# Shaping an antibody interface against sigma-24

The target is the bacterial RNA polymerase sigma-24 subunit, ECF subfamily.

Target sequence: MCDGPEAGLAHIEAALEQGELANYYLAHSARADMCRRLGRTAEARASYEKALALTQQEPERKFLQERIRQLK

Starting antibody Fv, numbered sequentially along each chain: VH: QVQLVESGPGLVQPSQSLSITCTVSGFSSRVKIIHWVRQSPGKGLEWLGVIMVKGSTFYNAAFISRLSITKDNSKSQVFFKMNSLQPNDTAVYYCDRLRLGILAMDYWGQGTLVTVSA VL: DVLMTQSPLSLPVSLGDQASISCRSSQTVLDGNGKNWLEWYLQKPGQSPKLLIYKGSNRAYGVPDRFSGSGSGTDFTLKISRVEAEDLGVYYCFQSLGHTHTFGGGTKLEIK

Predicted starting complex, target first:
Amino acid sequence: MCDGPEAGLAHIEAALEQGELANYYLAHSARADMCRRLGRTAEARASYEKALALTQQEPERKFLQERIRQLK
Amino acid sequence: QVQLVESGPGLVQPSQSLSITCTVSGFSSRVKIIHWVRQSPGKGLEWLGVIMVKGSTFYNAAFISRLSITKDNSKSQVFFKMNSLQPNDTAVYYCDRLRLGILAMDYWGQGTLVTVSA
Amino acid sequence: DVLMTQSPLSLPVSLGDQASISCRSSQTVLDGNGKNWLEWYLQKPGQSPKLLIYKGSNRAYGVPDRFSGSGSGTDFTLKISRVEAEDLGVYYCFQSLGHTHTFGGGTKLEIK
Repeated sequence: MCDGPEAGLAHIEAALEQGELANYYLAHSARADMCRRLGRTAEARASYEKALALTQQEPERKFLQERIRQLK
Repeated sequence: QVQLVESGPGLVQPSQSLSITCTVSGFSSRVKIIHWVRQSPGKGLEWLGVIMVKGSTFYNAAFISRLSITKDNSKSQVFFKMNSLQPNDTAVYYCDRLRLGILAMDYWGQGTLVTVSA
Repeated sequence: DVLMTQSPLSLPVSLGDQASISCRSSQTVLDGNGKNWLEWYLQKPGQSPKLLIYKGSNRAYGVPDRFSGSGSGTDFTLKISRVEAEDLGVYYCFQSLGHTHTFGGGTKLEIK
């Protein structure tokens, strides 16, 4: 919480590159949110799509789909 | 090996805030994802939220309006703050670290009892 | 939120019996890669909870092979093939797919 989106994003991306969090829903959702806050729309969409591919829970899917829609 | 120790106030008066510090030691991993869980006589185990390393927090919807989780990586500490406590918030509070190889809470603190006076 | 329902709430056994504990979720915990984000925890009297099973069926480090997890999607079972005294306590299932995570209400394994 104390750090801005860029610091949080760099840390998440490093962990994802190492594969440890590759299948962790929260890592992709966190990356998407930080990219969105930084205005990095294409990267945010890609990360939301990865999170969307990981969940079949309808409330989670609706949340992610709305976030993706709002990026346009 | 990873050790987690919760340090809290013990007793809290109604409507006051709760602050708990989780100190994480005995590890070499650079990725620390810390969950918070409480256990009360009436509700068993309740997941409260999680903080990603230097990043996002996600909270149980029932607590989101009064819960804040923050951290200081230089001290290997995570801070739990919950406002507006009532007697039914009496519980043992745990901090837990996710084990990255399995992505599950494999490291638990001993817990700290917080009693909210009636 | 995802509701996790365990049954039974209390399971009295004799030592040496087989025990079976059910967990049902209101939403699937199966991810897009075919992994179930369902965990089982045991809390022995006076102790912190300990992880027994992750991803539906994998035993955590040090967990005896008399513990087995099975199921997929919304219906999960924890079995103990021969209950020992050290197995007594409260068992919780837990789902960890999505932004919020949810424990079941618990099943107390106790001596008849």

All structures and outcomes here are computed predictions, and none has been confirmed by experiment.

## The two CDR3 loops

Trial 1 makes H:L98W + L:G98A, and predicted affinity is much lower. (H: and L: mark the antibody's heavy and light chains; unprefixed residues are the target's.) Originally, H:Leu98 rests against Tyr24, while L:Gly98 lies close to Tyr25, Leu26, Gln57 and Glu60. The variant cannot be placed reliably, so its contacts are unknown, though either larger residue might crowd its site. The starting design remains the template, the best design so far.

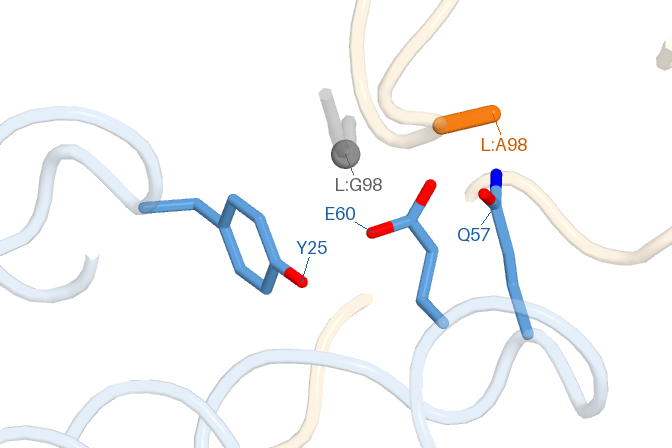
L:G98A laid onto the earlier pose near Tyr25, Gln57 and Glu60, with the old side chain gray, the new one orange and target residues blue. Throughout, dashed lines are the polar contacts of just the one model drawn; the description keeps to bonds found in a majority of the models.

## CDR-H2 and the target's helices

With H:M52I + H:G55N + H:S56I, trial 2 ranks higher and becomes the template. H:Ser56 reached only Ala30, whereas H:Ile56 fits against Gly8, Ile12, Ala30 and Met34. H:Ile52 keeps Tyr24 and Leu26 but lets go of Ala27, and H:Asn55 grazes Met1 and Asp3. Covering a nonpolar patch with isoleucine is a plausible source of the gain, although the changes are not tested separately.

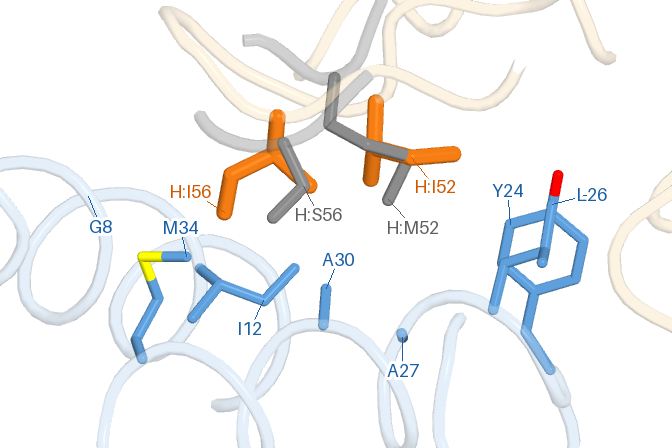
H:M52I and H:S56I with Gly8, Ile12, Tyr24, Leu26, Ala27, Ala30 and Met34.

Trial 3, H:V53A + L:L30V, ranks lower and is dropped. H:Val53 nestles against His11 and Ile12, but alanine only skims Gly8 and Ile12. Either residue at L:30 makes marginal contact with Gln56, so the lost nonpolar surface at H:53 seems the likelier cause.

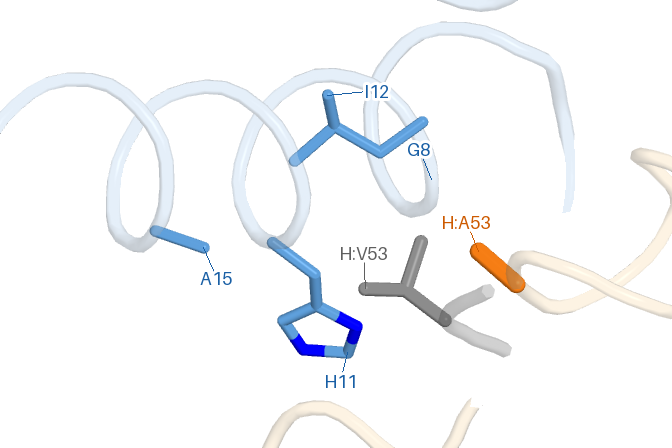
H:V53A with Gly8, His11, Ile12 and Ala15.

## The light chain along Leu54 to Glu60

Predicted affinity is higher for trial 4, H:K32E + H:R99N + L:L97N, and all three changes carry forward. L:Leu97 lay against Thr55 and Gln57. Asparagine keeps the backbone hydrogen bond to Gln57 and adds bonds to Thr55 and the Leu54 backbone, so its amide seems well suited to this polar turn. Neither heavy-chain position has a lasting target contact before or after, but removing their positive charges could matter indirectly.

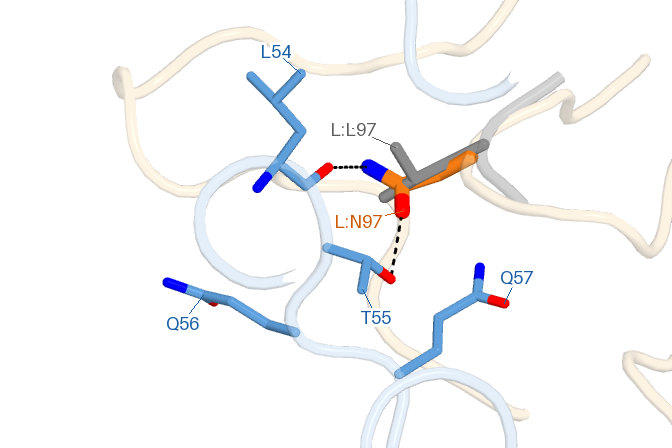
L:L97N with Leu54, Thr55, Gln56 and Gln57.

In trial 5, L:L30H + L:T100Q ranks higher and gives the new template. Old and new residues alike only brush the target, L:30 at Gln56 and L:100 at Glu60. Nearby, L:Asn33 trades its hydrogen bond to Asn23 for one to the Ala53 backbone, while L:Gly32 loses a backbone bond to Ala53 and L:Trp37 loses Tyr24. These contacts do not explain the gain.

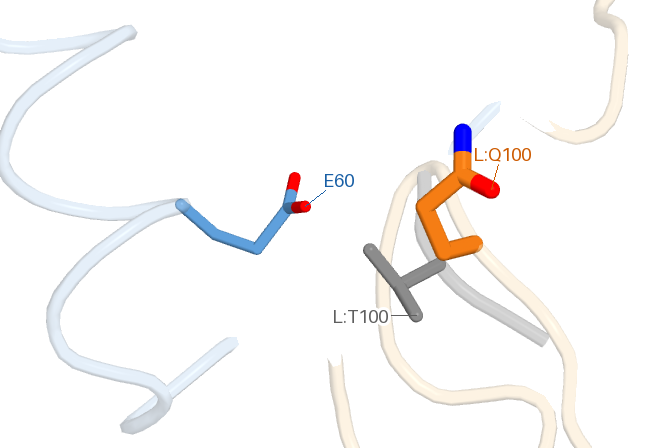
L:T100Q beside Glu60.

## Around Tyr24 and its neighbors

Trial 6 combines H:V53Y + H:L98M + L:G98Y and ranks far lower, leaving the template unchanged. In the template, H:Val53 meets His11, H:Leu98 meets Tyr24, and L:Gly98 sits near Tyr25 and Glu60. No dependable binding arrangement emerges for the variant. Either tyrosine may be too large for its site.

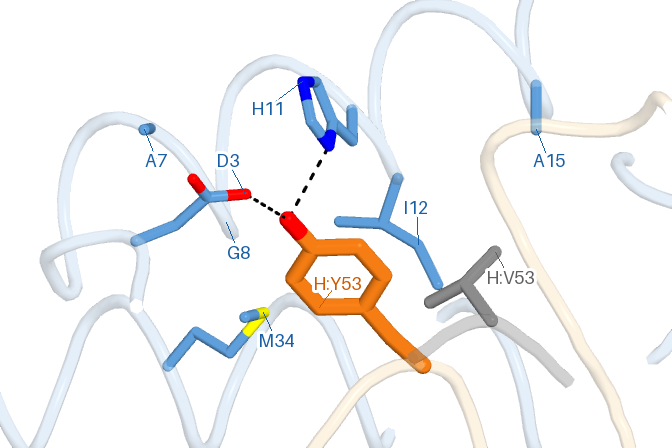
H:V53Y with Asp3, Ala7, Gly8, His11, Ile12, Ala15 and Met34.

For trial 7, H:F58E + H:L103F + L:G98F, predicted affinity is again much lower. H:Phe58 covered Leu26 and Ala30, but glutamate, a poor match for such nonpolar partners, holds no steady contact. H:Phe103 meets Tyr24 as leucine did, and L:Phe98 touches Pro59 instead of the glycine's neighbors. The whole antibody shifts, and the salt bridge between H:Lys54 and Asp3 breaks. None of these changes is kept.

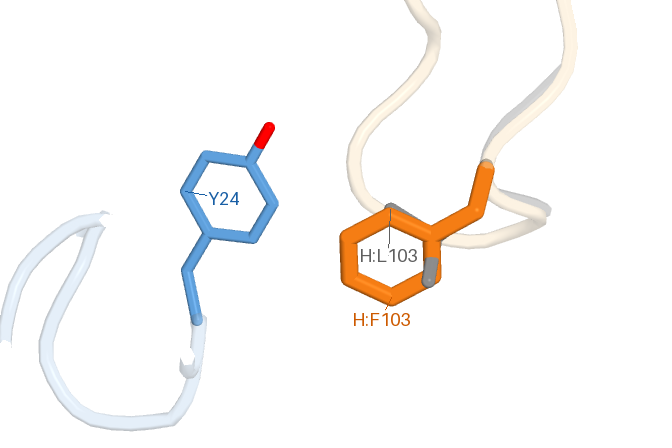
H:L103F beside Tyr24, with the old binder laid onto the new pose.

H:N55S + H:L103Y + L:Q95S puts trial 8 far lower in the ranking, and it is set aside. H:Tyr103 retains Tyr24, reaches Asn23 and bonds to the Glu20 backbone. However, the shorter serines give up the hydrogen bonds from H:Asn55 to Asp3 and from L:Gln95 to Gln57, and the H:Lys54 salt bridge also goes. The polar losses may outweigh what tyrosine adds.

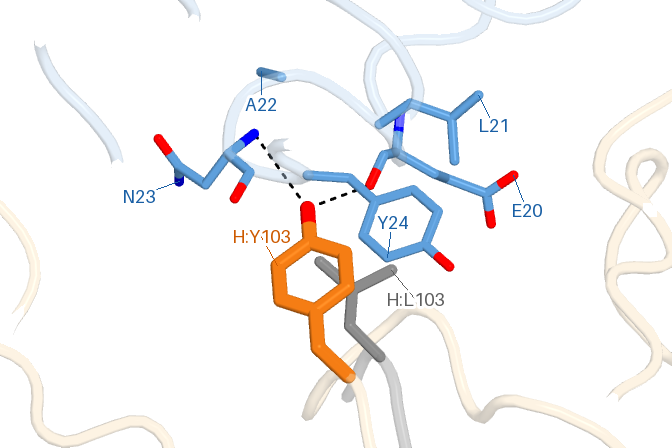
H:L103Y with Glu20, Leu21, Ala22, Asn23 and Tyr24.

## CDR-L1 and the surrounding contacts

Trial 9 introduces L:H30L + L:G32L + L:N97L. Predicted affinity is much lower, so the template stands. L:Leu30 gains a backbone hydrogen bond to Gln56, and L:Leu32 spreads across Ala53 to Gln56, where glycine had hardly any contact. Yet L:Leu97 cannot make the asparagine's bonds to Leu54 and Thr55, and L:Asp31 loses Leu54. Together with trial 4, this suggests that the turn rewards well-placed polar groups more than added bulk.

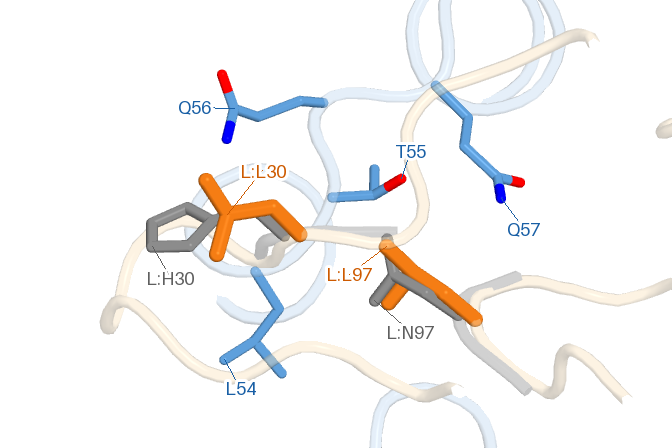
L:N97L and L:H30L with Leu54, Thr55, Gln56 and Gln57.

Trial 10, H:F58Y + L:G32V + L:H99R, also ranks far lower and is discarded. L:His99 hydrogen-bonds to Tyr25, Ser29 and Glu60. Arginine forms a salt bridge with Glu60 but loses the bonds to Tyr25 and Ser29, along with contact to Leu26. H:Tyr58 adds bonds to Ser29, Asp33 and the Ala30 backbone, and L:Val32 leans on Ala53 and Gln56. The compact histidine ring may fit in a way these additions cannot replace.

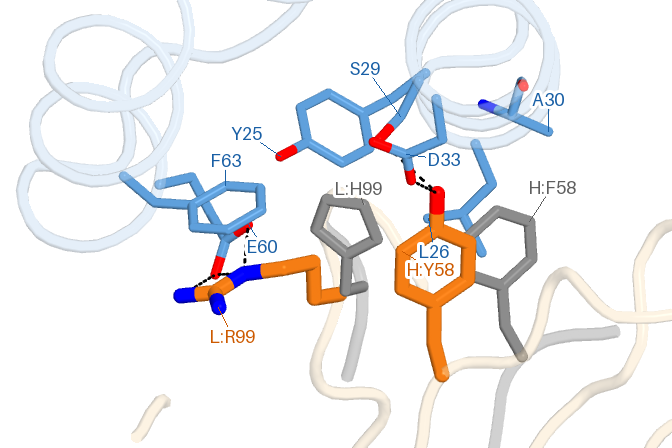
L:H99R and H:F58Y with Tyr25, Leu26, Ser29, Ala30, Asp33, Glu60 and Phe63.

With H:L103I + L:N33P + L:W37H, trial 11 has much lower predicted affinity and is not kept. H:Ile103 preserves the Tyr24 contact, but the smaller L:His37 no longer holds Asn23 as tryptophan did. L:Pro33 touches Leu54 and, having no hydrogen-bond donor, drops the link to Ala53. L:Asn97 also loses its bonds to Leu54 and Thr55, hinting that the two light-chain loops depend on each other.

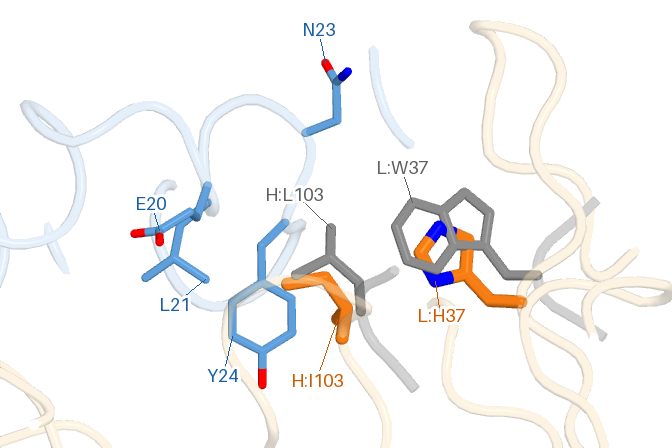
H:L103I and L:W37H with Glu20, Leu21, Asn23 and Tyr24.

## Where the loops meet near Tyr25 and Glu60

Trial 12 tries L:G32H + L:N33Y + L:G98A and ranks far lower, so the template holds. The changes enlarge the glycines near Gln56 and Glu60 and replace the asparagine bonded to Ala53. The resulting complex is too uncertain to read. L:G98A is shared with trial 1, which makes it a suspect without proving it responsible.

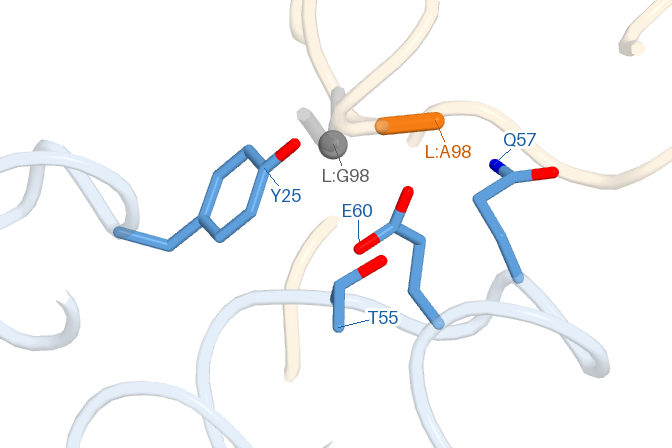
L:G98A with Tyr25, Thr55, Gln57 and Glu60.

Predicted affinity is much lower in trial 13, H:H35A + H:F58L + L:G98N, which is also dropped. H:His35 sat at the edge of Tyr24, and H:Phe58 covered Leu26 and Ala30. With no trustworthy placement for the variant, the loss of these rings cannot be separated from possible crowding at L:98.

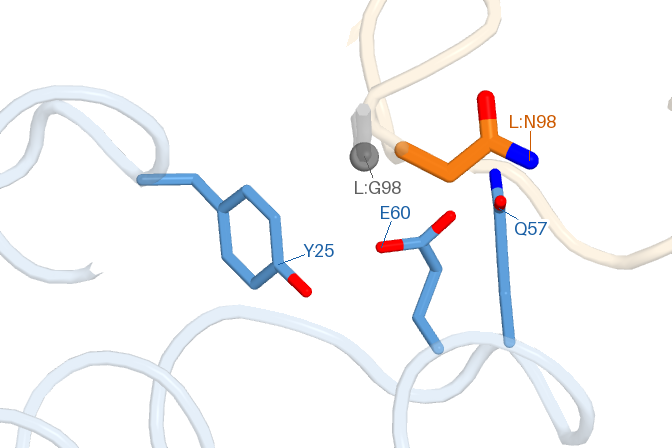
L:G98N laid onto the earlier pose, with Tyr25, Gln57 and Glu60.

H:H35D + H:V50I + L:G98S, trial 14, ranks far lower than the template and does not replace it. L:Ser98 bonds to Gln57 and presses against Glu60, both of which glycine only grazed. H:Asp35 loses the faint Tyr24 contact, while H:Ile50, like valine, skims Tyr24 and Leu26. Elsewhere, H:Ile33 leaves Leu21, H:Ile52 leaves Tyr24 and H:Val53 leaves His11. The new bond apparently cannot offset this disturbance across the heavy chain.

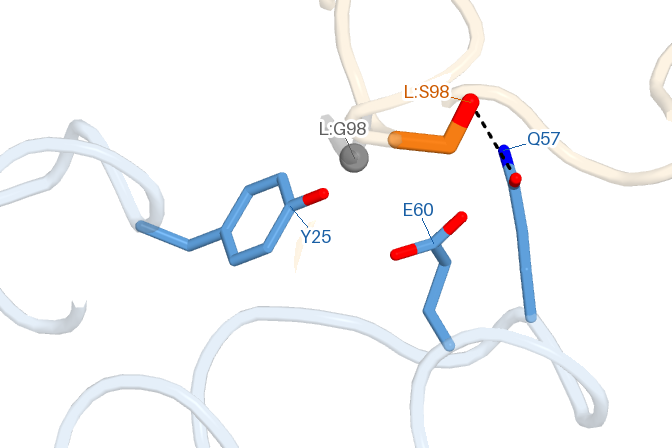
L:G98S with Tyr25, Gln57 and Glu60.

Trial 15 makes H:L98I + L:G32L + L:G98H, and predicted affinity is much lower. The changes reshape the leucine against Tyr24 and enlarge both glycines, and the antibody finds no convincing position on the target. Every replacement of L:Gly98, small or large, has accompanied a steep drop. Limited space or a need for glycine's backbone flexibility could explain this, though the position is never changed alone.

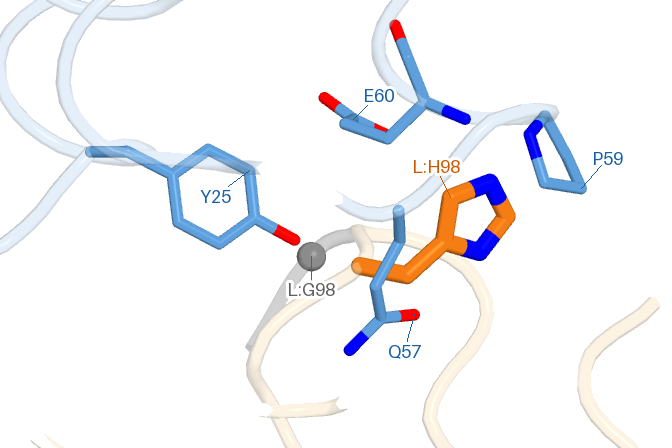
L:G98H with Tyr25, Gln57, Pro59 and Glu60.

## The whole interface

The best design is the template from trial 5, carrying H:K32E + H:M52I + H:G55N + H:S56I + H:R99N + L:L30H + L:L97N + L:T100Q. It ranks far higher than the start, and its interface is predicted with confidence.

Final sequence: VH: QVQLVESGPGLVQPSQSLSITCTVSGFSSRVEIIHWVRQSPGKGLEWLGVIIVKNITFYNAAFISRLSITKDNSKSQVFFKMNSLQPNDTAVYYCDRLNLGILAMDYWGQGTLVTVSA VL: DVLMTQSPLSLPVSLGDQASISCRSSQTVHDGNGKNWLEWYLQKPGQSPKLLIYKGSNRAYGVPDRFSGSGSGTDFTLKISRVEAEDLGVYYCFQSNGHQHTFGGGTKLEIK

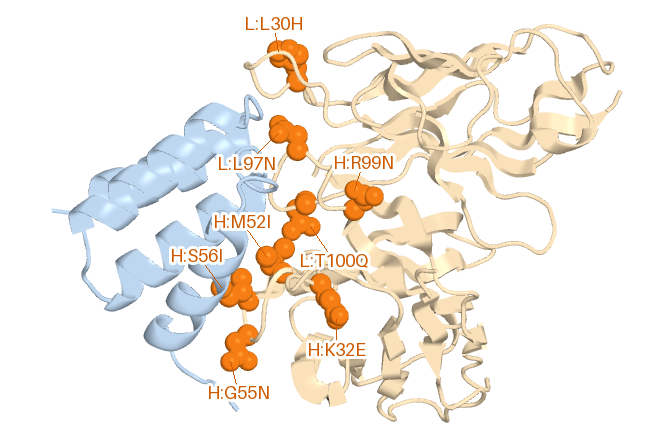
The final complex, with the target pale blue, the binder pale orange and side chains that differ from the start as orange spheres.

On the heavy chain, the predictions favor nonpolar side chains of moderate size: isoleucine at H:56 against Ile12, Ala30 and Met34, valine at H:53 against His11, and phenylalanine at H:58 over Leu26 and Ala30. H:Ile33, H:Ile52, H:Leu98 and H:Leu103 surround Tyr24. At the edge, H:Lys54 and H:Asn55 provide polar partners for Asp3.

On the light chain, they favor hydrogen-bonding side chains: L:Asn33 for the Ala53 backbone, L:Asn97 for Leu54 and Thr55, L:Gln95 for Gln57, and L:His99 for Tyr25, Ser29 and Glu60. L:Trp37 supplies a broad ring against Asn23.

Because the changes come in groups, the cautions are inferences. The predictions favor keeping glycine at L:98 and L:32, and they argue against shrinking H:Val53, putting a charge at H:58, or trading established hydrogen bonds for extra bulk.